Target, an RRM domain-containing protein from Laurasiatheria: RPPDLPLEKPVPDYLPNYILFLNNLPEETNKMMLSMLFNQFPGFKEVHLVPGRHDIAFVEFENDGQARAARDALQGFKITPSHAMKITYAKK

Starting nanobody binder, numbered sequentially along its chain: QVQLQESGGGLVQAGGSLRLSCAVSGSIFIILAMDWYRQAPGKQRELVASLNMLGFTNYADSVKGRFTITRDNAKNTVYLQMNSLKPEDTAVYYCHAEILKSAYSAGSYDYWGQGTQVTVSS

Predicted complex (target, then binder):
Amino acid sequence: RPPDLPLEKPVPDYLPNYILFLNNLPEETNKMMLSMLFNQFPGFKEVHLVPGRHDIAFVEFENDGQARAARDALQGFKITPSHAMKITYAKK
Amino acid sequence: QVQLQESGGGLVQAGGSLRLSCAVSGSIFIILAMDWYRQAPGKQRELVASLNMLGFTNYADSVKGRFTITRDNAKNTVYLQMNSLKPEDTAVYYCHAEILKSAYSAGSYDYWGQGTQVTVSS
């Protein structure tokens, strides 16, 4: 389950918990690799791995527009010949 | 405009070594992957080696253990070190890159070099 991160301060019009769901990740994929890739996109906040599931991850952005831009740019990126990254929205 | 420029090809005796280079220039956001392909006379173009920005590599079975792909991110340049060359490695070698041109692109673009001849004599 994605972490429920409490925000104690008001945020502006951009909600920080817009999250992408990454699927089809090879076993060698780690948090540092995904963070280095996604940190290049505007609004990246953090990568969350799922204990016990190497094949998925969540990527948090400041807002849905930034998440959508990264999703559209990286959809189908081949990590290996047998693993094309599949990216969907995790939450609305 | 994005351009790929190969260098380092030539004639070498069997058992020898060559290093190919491919430099990427132009307006880029992220180079997602850089690859080497080759095409021998009468054959289809085949993938030789690939390296993506996450550091994953892939090699054709025929070159594993003899060829190594590396890159210099500061120069946007990829290299193919070819050791223990055989006559069957003779081909035109092509550089290929998968490139995001901006953070807001809908997907990536494929770019190709013009090719560099490698000839391995017996």
């Amino acid at each position: 389950r994605p972490p429920d991160l409490p925000l104690e301060k008001p945020v502006p019009d951009y909600l920080p918990n817009y999250i992408l769901f990454l699927n089809n990740l090879p076993e060698e994929t780690n948090k540092m690799m995904l963070s280095m890739l996604f940190n290049q996109f505007p609004g990246f906040k953090e990568v969350h791995l799922v204990p016990g599931r190497h094949d998925i991850a969540f990527v948090e952005f400041e807002n849905d527009g930034q998440a959508r831009a990264a999703r559209d740019a990286l959809q189908g990126f081949k990590i290996t010949p047998s693993h094309a990254m599949k990216i969907t929205y995790a939450k609305k | 405009q994005v351009q790929l420029q190969e260098s380092g090809g030539g004639l070498v005796q069997a058992g020898g070594s060559l290093r190919l280079s491919c430099a990427v220039s132009g307006s880029i956001f992220i180079i997602l992957a850089m690859d080497w392909y080759r095409q021998a006379p009468g054959k289809q173009r085949e993938l030789v080696a690939s390296l993506n920005m996450l550091g994953f590599t892939n090699y054709a079975d025929s070159v594993k253990g003899r060829f190594t792909i590396t890159r210099d991110n500061a120069k946007n340049t990829v290299y193919l070190q070819m050791n223990s060359l055989k006559p069957e490695d003779t081909a035109v070698y092509y550089c290929h890159a998968e490139i995001l041109k901006s953070a807001y692109s809908a997907g990536s673009y494929d770019y190709w070099g013009q090719g560099t001849q490698v000839t391995v004599s017996s």

Every structure and every effect on binding described here is predicted by computation, not measured.

## Candidate 1

What does p.Leu54Ile + p.Tyr104Asp + p.Gly107Leu do to the starting binder?

Result: Predicted affinity is much lower, and the mutations are dropped. In the parent sequence, Leu54 in CDR2 touches target Met33, Leu37, Phe77 and Ile79. In CDR3, Tyr104 rests on target Ala69, and Gly107 forms a backbone-to-backbone hydrogen bond with target Asp72. The candidate cannot be placed reliably, so its contacts are unknown.

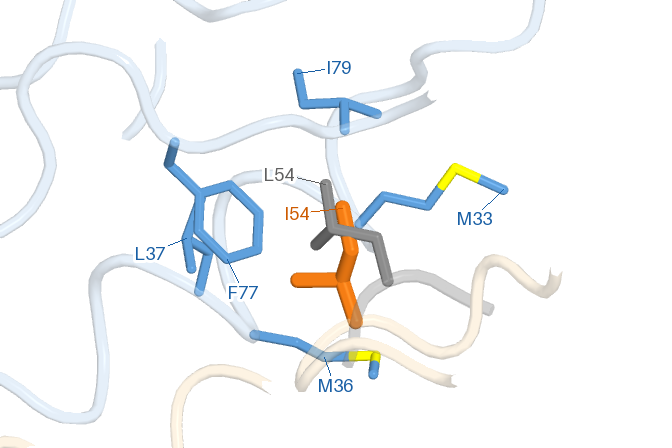
Position 54 in p.Leu54Ile, near target Met33, Leu37, Phe77 and Ile79, with the old side chain gray, the new one orange and target residues blue. Here and below, any dashes link polar atoms that lie close in one sampled model; the text follows the consensus of the predictions, so the two can differ.

## Candidate 2

How does p.Met53Ile in CDR2 fare?

Result: This candidate has higher predicted affinity and becomes the parent sequence. Ile53 keeps methionine's contact with target Leu37 and adds Phe77, while binder Leu32 gains target Leu74. A stiffer, branched side chain may fit this hydrophobic patch more snugly.

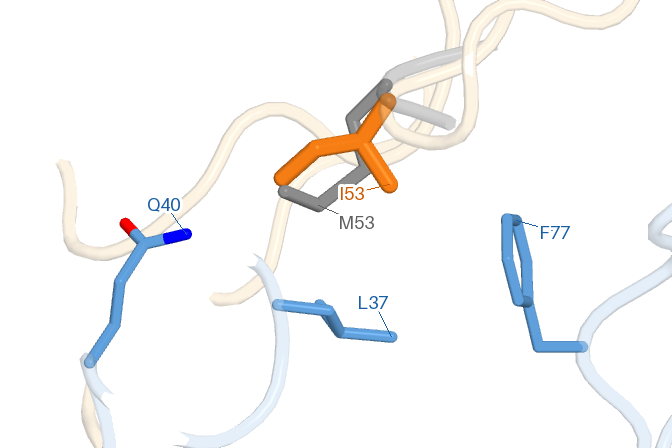
The p.Met53Ile site with target Leu37, Gln40 and Phe77.

## Candidate 3

What follows from p.Phe29Leu + p.Ala103Gly + p.Tyr104Gly?

Result: Predicted affinity falls far lower, so the parent sequence stays. Its Phe29 in CDR1 lies against target Gln40 and Phe41, Ala103 against Pro42, and Tyr104 against Ala69. No dependable model of the new complex emerges. All three side chains shrink, and two glycines may loosen CDR3, but these effects cannot be separated.

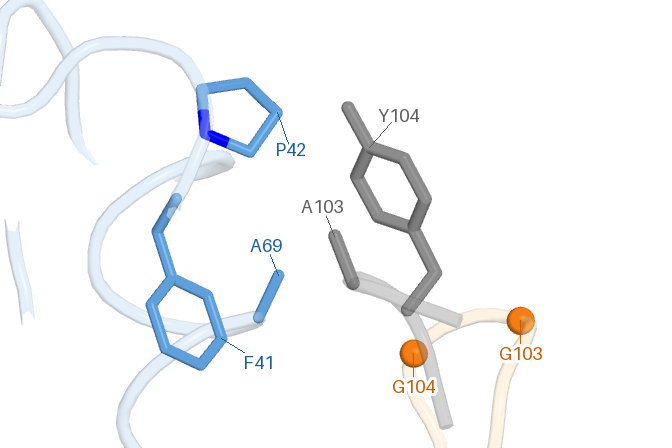
p.Ala103Gly + p.Tyr104Gly overlaid on the parent's pose, with target Phe41, Pro42 and Ala69.

## Candidate 4

What happens with p.Ser108Pro in CDR3?

Result: The mutation lowers predicted affinity and is not kept. Either residue only grazes target Ala73, but binder Gly107 loses its bond to target Asp72, and binder Leu32 leaves target Leu74. Proline may restrict the backbone awkwardly in this version of the loop.

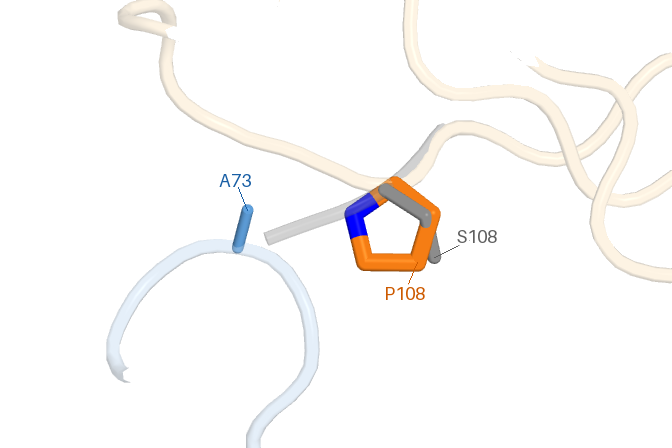
The p.Ser108Pro site with target Ala73.

## Candidate 5

And p.Ala103Pro + p.Ala106Gly + p.Ser108Pro together?

Result: Predicted affinity is higher, and all three are carried forward. Pro103 keeps the contact with target Pro42, Gly106 brushes Ala73 as well as Asp72, and Pro108 skims Ala73. Binder Gly107 again loses its hydrogen bond, so the contacts hardly explain the gain. Since Pro108 alone is unfavorable, one or both of its companions probably compensate, perhaps through loop shape.

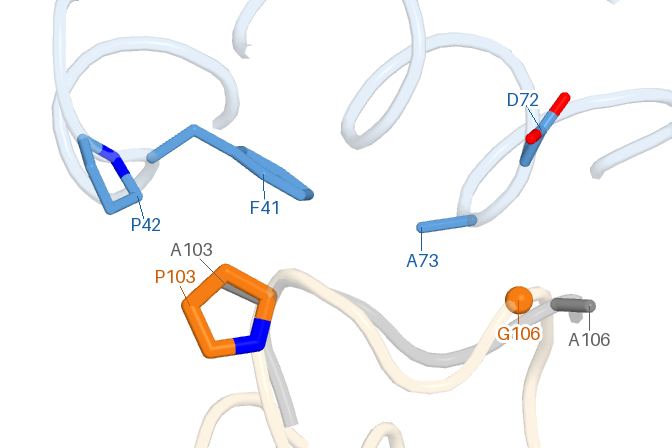
p.Ala103Pro + p.Ala106Gly with target Phe41, Pro42, Asp72 and Ala73.

## Candidate 6

Where does p.Asn52Asp + p.Leu100Ile + p.Pro103Ala lead?

Result: To much lower predicted affinity, and the set is discarded. In the parent sequence, Asn52 in CDR2 touches target Phe77 and hydrogen-bonds to the Ile79 backbone, Leu100 in CDR3 meets Ala73, and Pro103 meets Pro42. The candidate's placement is too uncertain to give contacts. Aspartate lacks asparagine's hydrogen-bond donor, one possible cause among several.

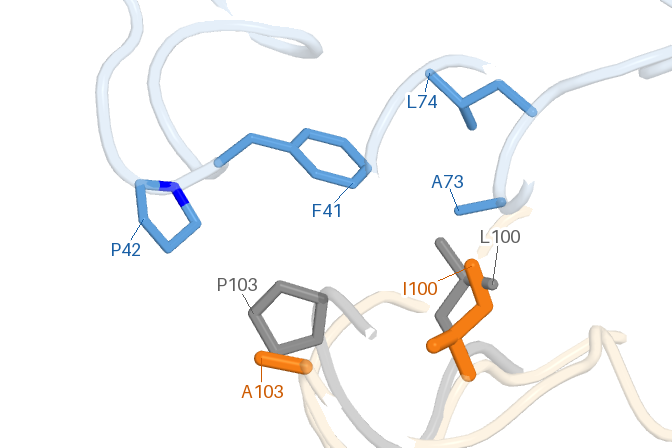
p.Pro103Ala + p.Leu100Ile overlaid on the parent's pose, with target Phe41, Pro42, Ala73 and Leu74.

## Candidate 7

What is the effect of p.Ile30Met + p.Asn58Asp + p.Gly106Lys?

Result: Predicted affinity moves higher, making this the parent sequence. Met30 in CDR1 adds target Leu37 to isoleucine's Gln40 and Phe41 contacts, plausibly through its longer reach. Asp58 in CDR2 settles against target Pro81, which asparagine only brushed. Lys106 lies near target Arg68, a potentially repulsive pairing.

Elsewhere, binder Asn52 gains a bond to the target's Lys78 backbone, Pro103 reaches Phe41, and Gly107 regains its bond to Asp72. Binder Ile53 and Leu54 release target Leu37, and binder Phe56 releases Pro26. No single mutation can take the credit.

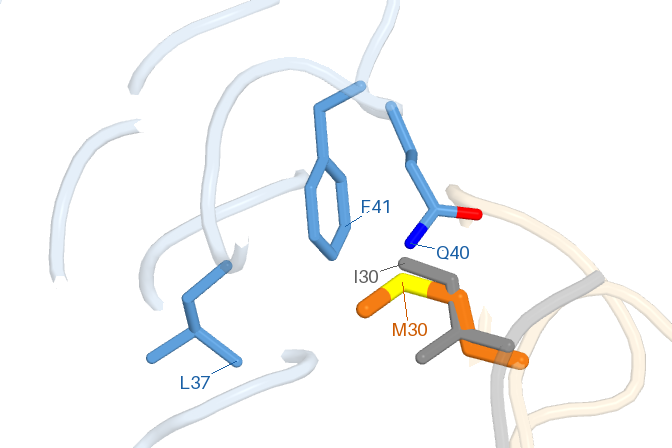
The p.Ile30Met site with target Leu37, Gln40 and Phe41.

## Candidate 8

Does p.Met34Arg in CDR1 matter?

Result: Predicted affinity is about the same, and Met34 stays. Neither side chain makes lasting contact with the target, which probably explains why the added charge matters so little.

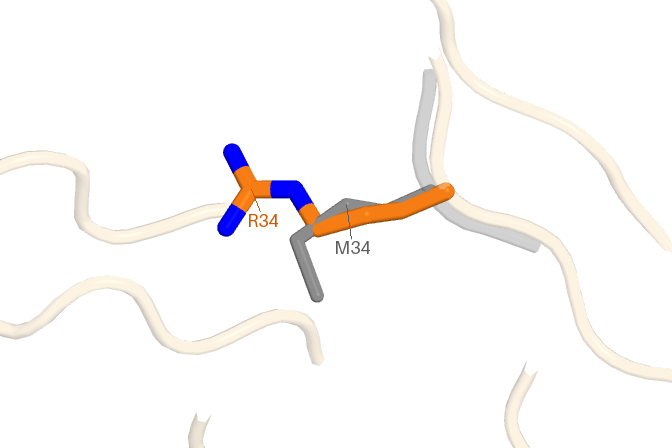
The p.Met34Arg site, with no target residue close enough to draw.

## Candidate 9

How does p.Asp58Asn + p.Pro103Ala + p.Lys106Ser compare?

Result: It is lower in predicted affinity and is set aside. Asn58 still meets target Pro81, but Ala103 holds only Pro42, losing Phe41. Ser106 removes the like-charge pairing with target Arg68 and grazes Asp72. Binder Ile53, Leu54 and Phe56 recover their earlier contacts. These apparent benefits may be outweighed by losing proline's packing and rigidity, though that change is not isolated.

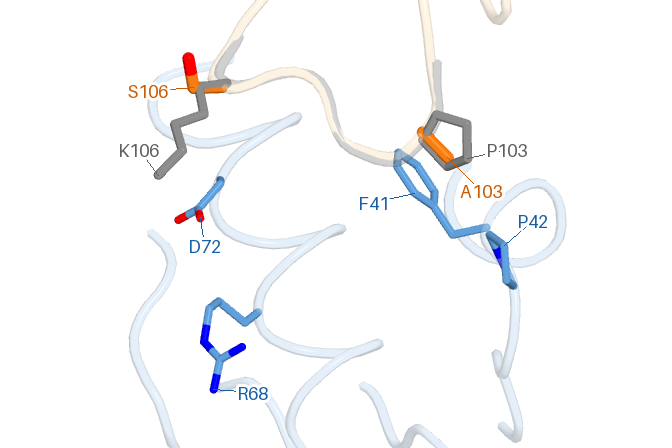
p.Pro103Ala + p.Lys106Ser with target Phe41, Pro42, Arg68 and Asp72.

## Candidate 10

What does p.Leu100Ile do alone?

Result: Predicted affinity is lower, so Leu100 remains. Both isomers sit against Ala73 on a target helix, leaving the contacts uninformative. Branching next to the backbone may suit this spot less well.

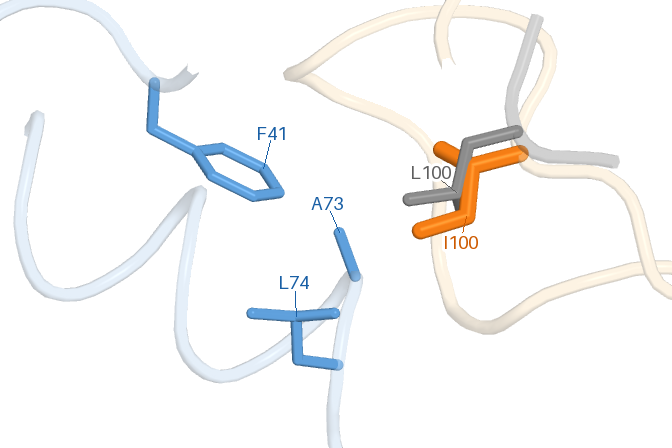
The p.Leu100Ile site with target Phe41, Ala73 and Leu74.

## Candidate 11

What about p.Tyr104Phe?

Result: There is little change in predicted affinity, and tyrosine is retained. Either ring lies on target Ala69, suggesting that the hydroxyl contributes little.

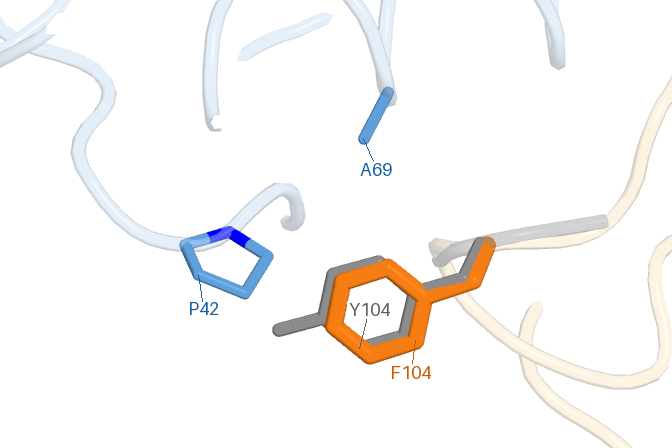
The p.Tyr104Phe site with target Pro42 and Ala69.

## Candidate 12

What comes of p.Phe29Trp + p.Leu100Val + p.Tyr104Phe?

Result: Much lower predicted affinity rules out this set. Trp29 loses target Phe41 and scarcely reaches Gln40, Val100 only skims Ala73 and Leu74, and Phe104 shifts from Ala69 to Pro42. Binder Pro103 loses target Pro42 and Asn52 loses its Lys78 bond, although Leu54 and Phe56 regain contacts. As Phe104 is neutral alone, an oversized Trp29 or undersized Val100 is the likelier cause.

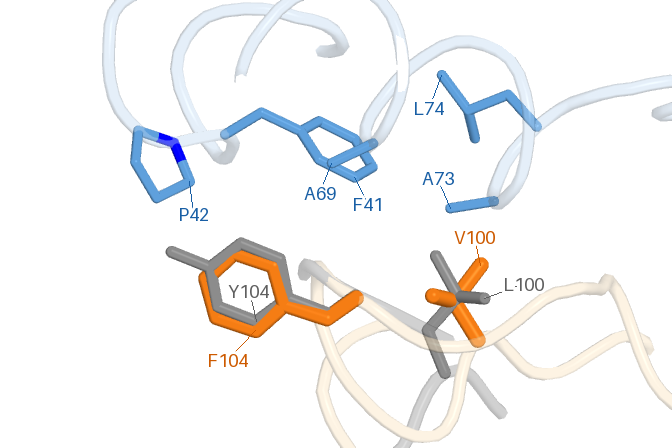
p.Leu100Val + p.Tyr104Phe with target Phe41, Pro42, Ala69, Ala73 and Leu74.

## Candidate 13

How does p.Ser105Phe in CDR3 turn out?

Result: Predicted affinity ends up lower, and serine stays. Ser105 lightly touches target Ala69, Asp72 and Ala73, whereas Phe105 finds no consistent partner. Binder Tyr104 moves from target Ala69 to Pro42, and Gly107 loses its hydrogen bond. The bulky ring seems to displace the loop from the helix.

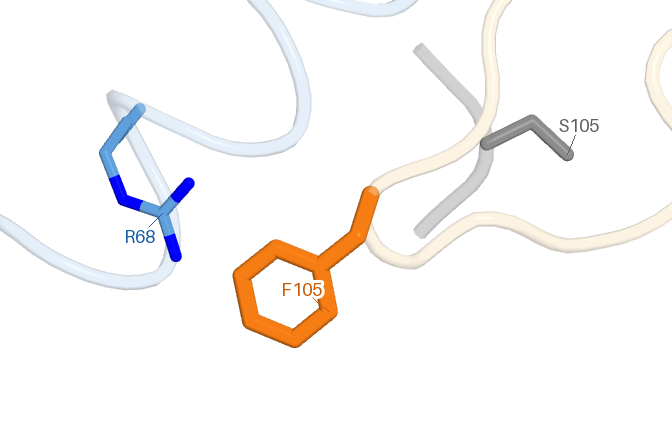
p.Ser105Phe near target Arg68, with the parent overlaid on the new pose.

## Candidate 14

What does p.Phe29Tyr + p.Leu32Ile + p.Asn52Ser bring?

Result: Predicted affinity is far lower, and none is adopted. Tyr29 trades packing against target Gln40 and Phe41 for a hydrogen bond to the Gln40 backbone. Ile32 in CDR1 keeps target Phe77 but loses Leu74. Ser52 touches target Phe77 and Ile79 without asparagine's backbone bonds. Binder Pro103 also loses target Phe41, while Ile53, Leu54 and Phe56 regain contacts. Lost packing and lost bonds may both contribute.

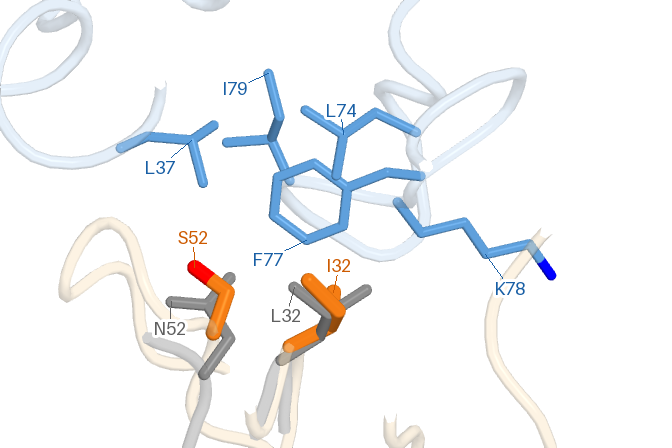
p.Asn52Ser + p.Leu32Ile with target Leu37, Leu74, Phe77, Lys78 and Ile79.

## Candidate 15

What changes with p.Gly107Tyr?

Result: Tyrosine gives lower predicted affinity, so glycine is kept. The backbone bond to target Asp72 becomes a glancing contact, although binder Leu54 regains target Leu37. Having no side chain may let glycine approach the helix closely, consistent with the poor showing of the Leu107 combination.

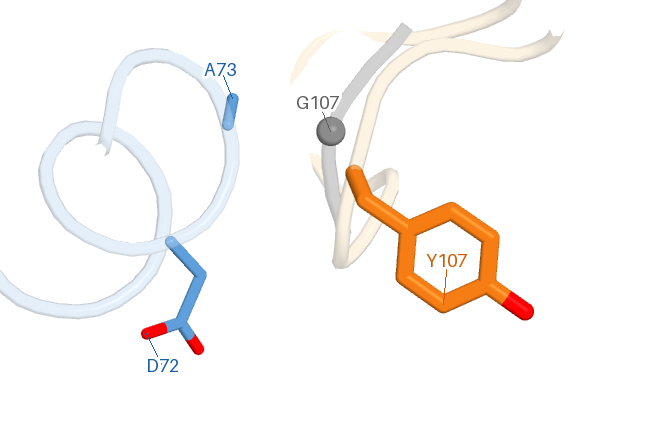
The p.Gly107Tyr site with target Asp72 and Ala73.

## Candidate 16

What does p.Leu54Ile do by itself?

Result: Predicted affinity is essentially unchanged, and leucine stays. Ile54 keeps target Met33, Phe77 and Ile79, while binder Asp58 loses target Pro81. This tolerance suggests that the CDR3 mutations drove the loss in candidate 1, though the parent sequence differed.

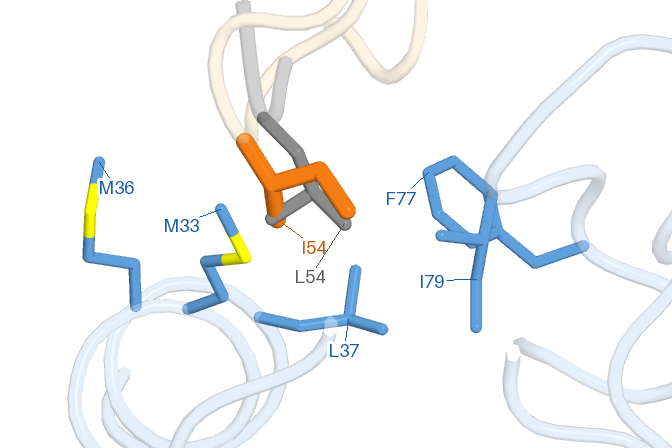
The p.Leu54Ile site with target Met33, Met36, Leu37, Phe77 and Ile79.

## What the predictions favor

Candidate 7 is the best overall, with much higher predicted affinity than the start and a confidently modelled interface. It carries p.Ile30Met + p.Met53Ile + p.Asn58Asp + p.Ala103Pro + p.Ala106Lys + p.Ser108Pro.

Its sequence: QVQLQESGGGLVQAGGSLRLSCAVSGSIFMILAMDWYRQAPGKQRELVASLNILGFTDYADSVKGRFTITRDNAKNTVYLQMNSLKPEDTAVYYCHAEILKSPYSKGPYDYWGQGTQVTVSS

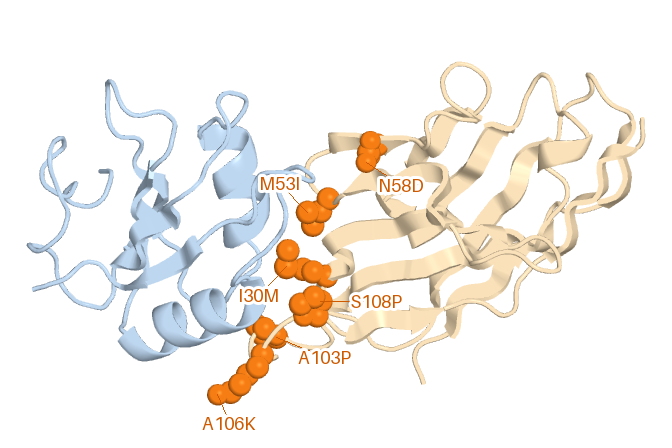
The final complex, with the target pale blue, the binder pale orange and the side chains that differ from the start as orange spheres.

The predictions favor hydrophobic side chains of well-matched shape. Binder Phe29, Met30 and Pro103 cover the target's Gln40–Pro42 loop. Binder Leu32, Ile53 and leucine or isoleucine at 54 surround target Phe77, with Phe56 against Met33 and Ile79. Binder Asn52 bonds to the target's Lys78 and Ile79 backbone, and Asp58 meets Pro81.

Along the target's Ala69–Ala73 helix, they favor leucine at binder position 100, tyrosine or phenylalanine at 104, a small residue at 105 and glycine at 107.

They disfavor bulky rings at binder positions 105 and 107, branching next to the backbone at 100, and Pro108 without accompanying loop changes. Replacing Phe29 or Asn52 also looks risky, though that evidence comes only from combined mutations.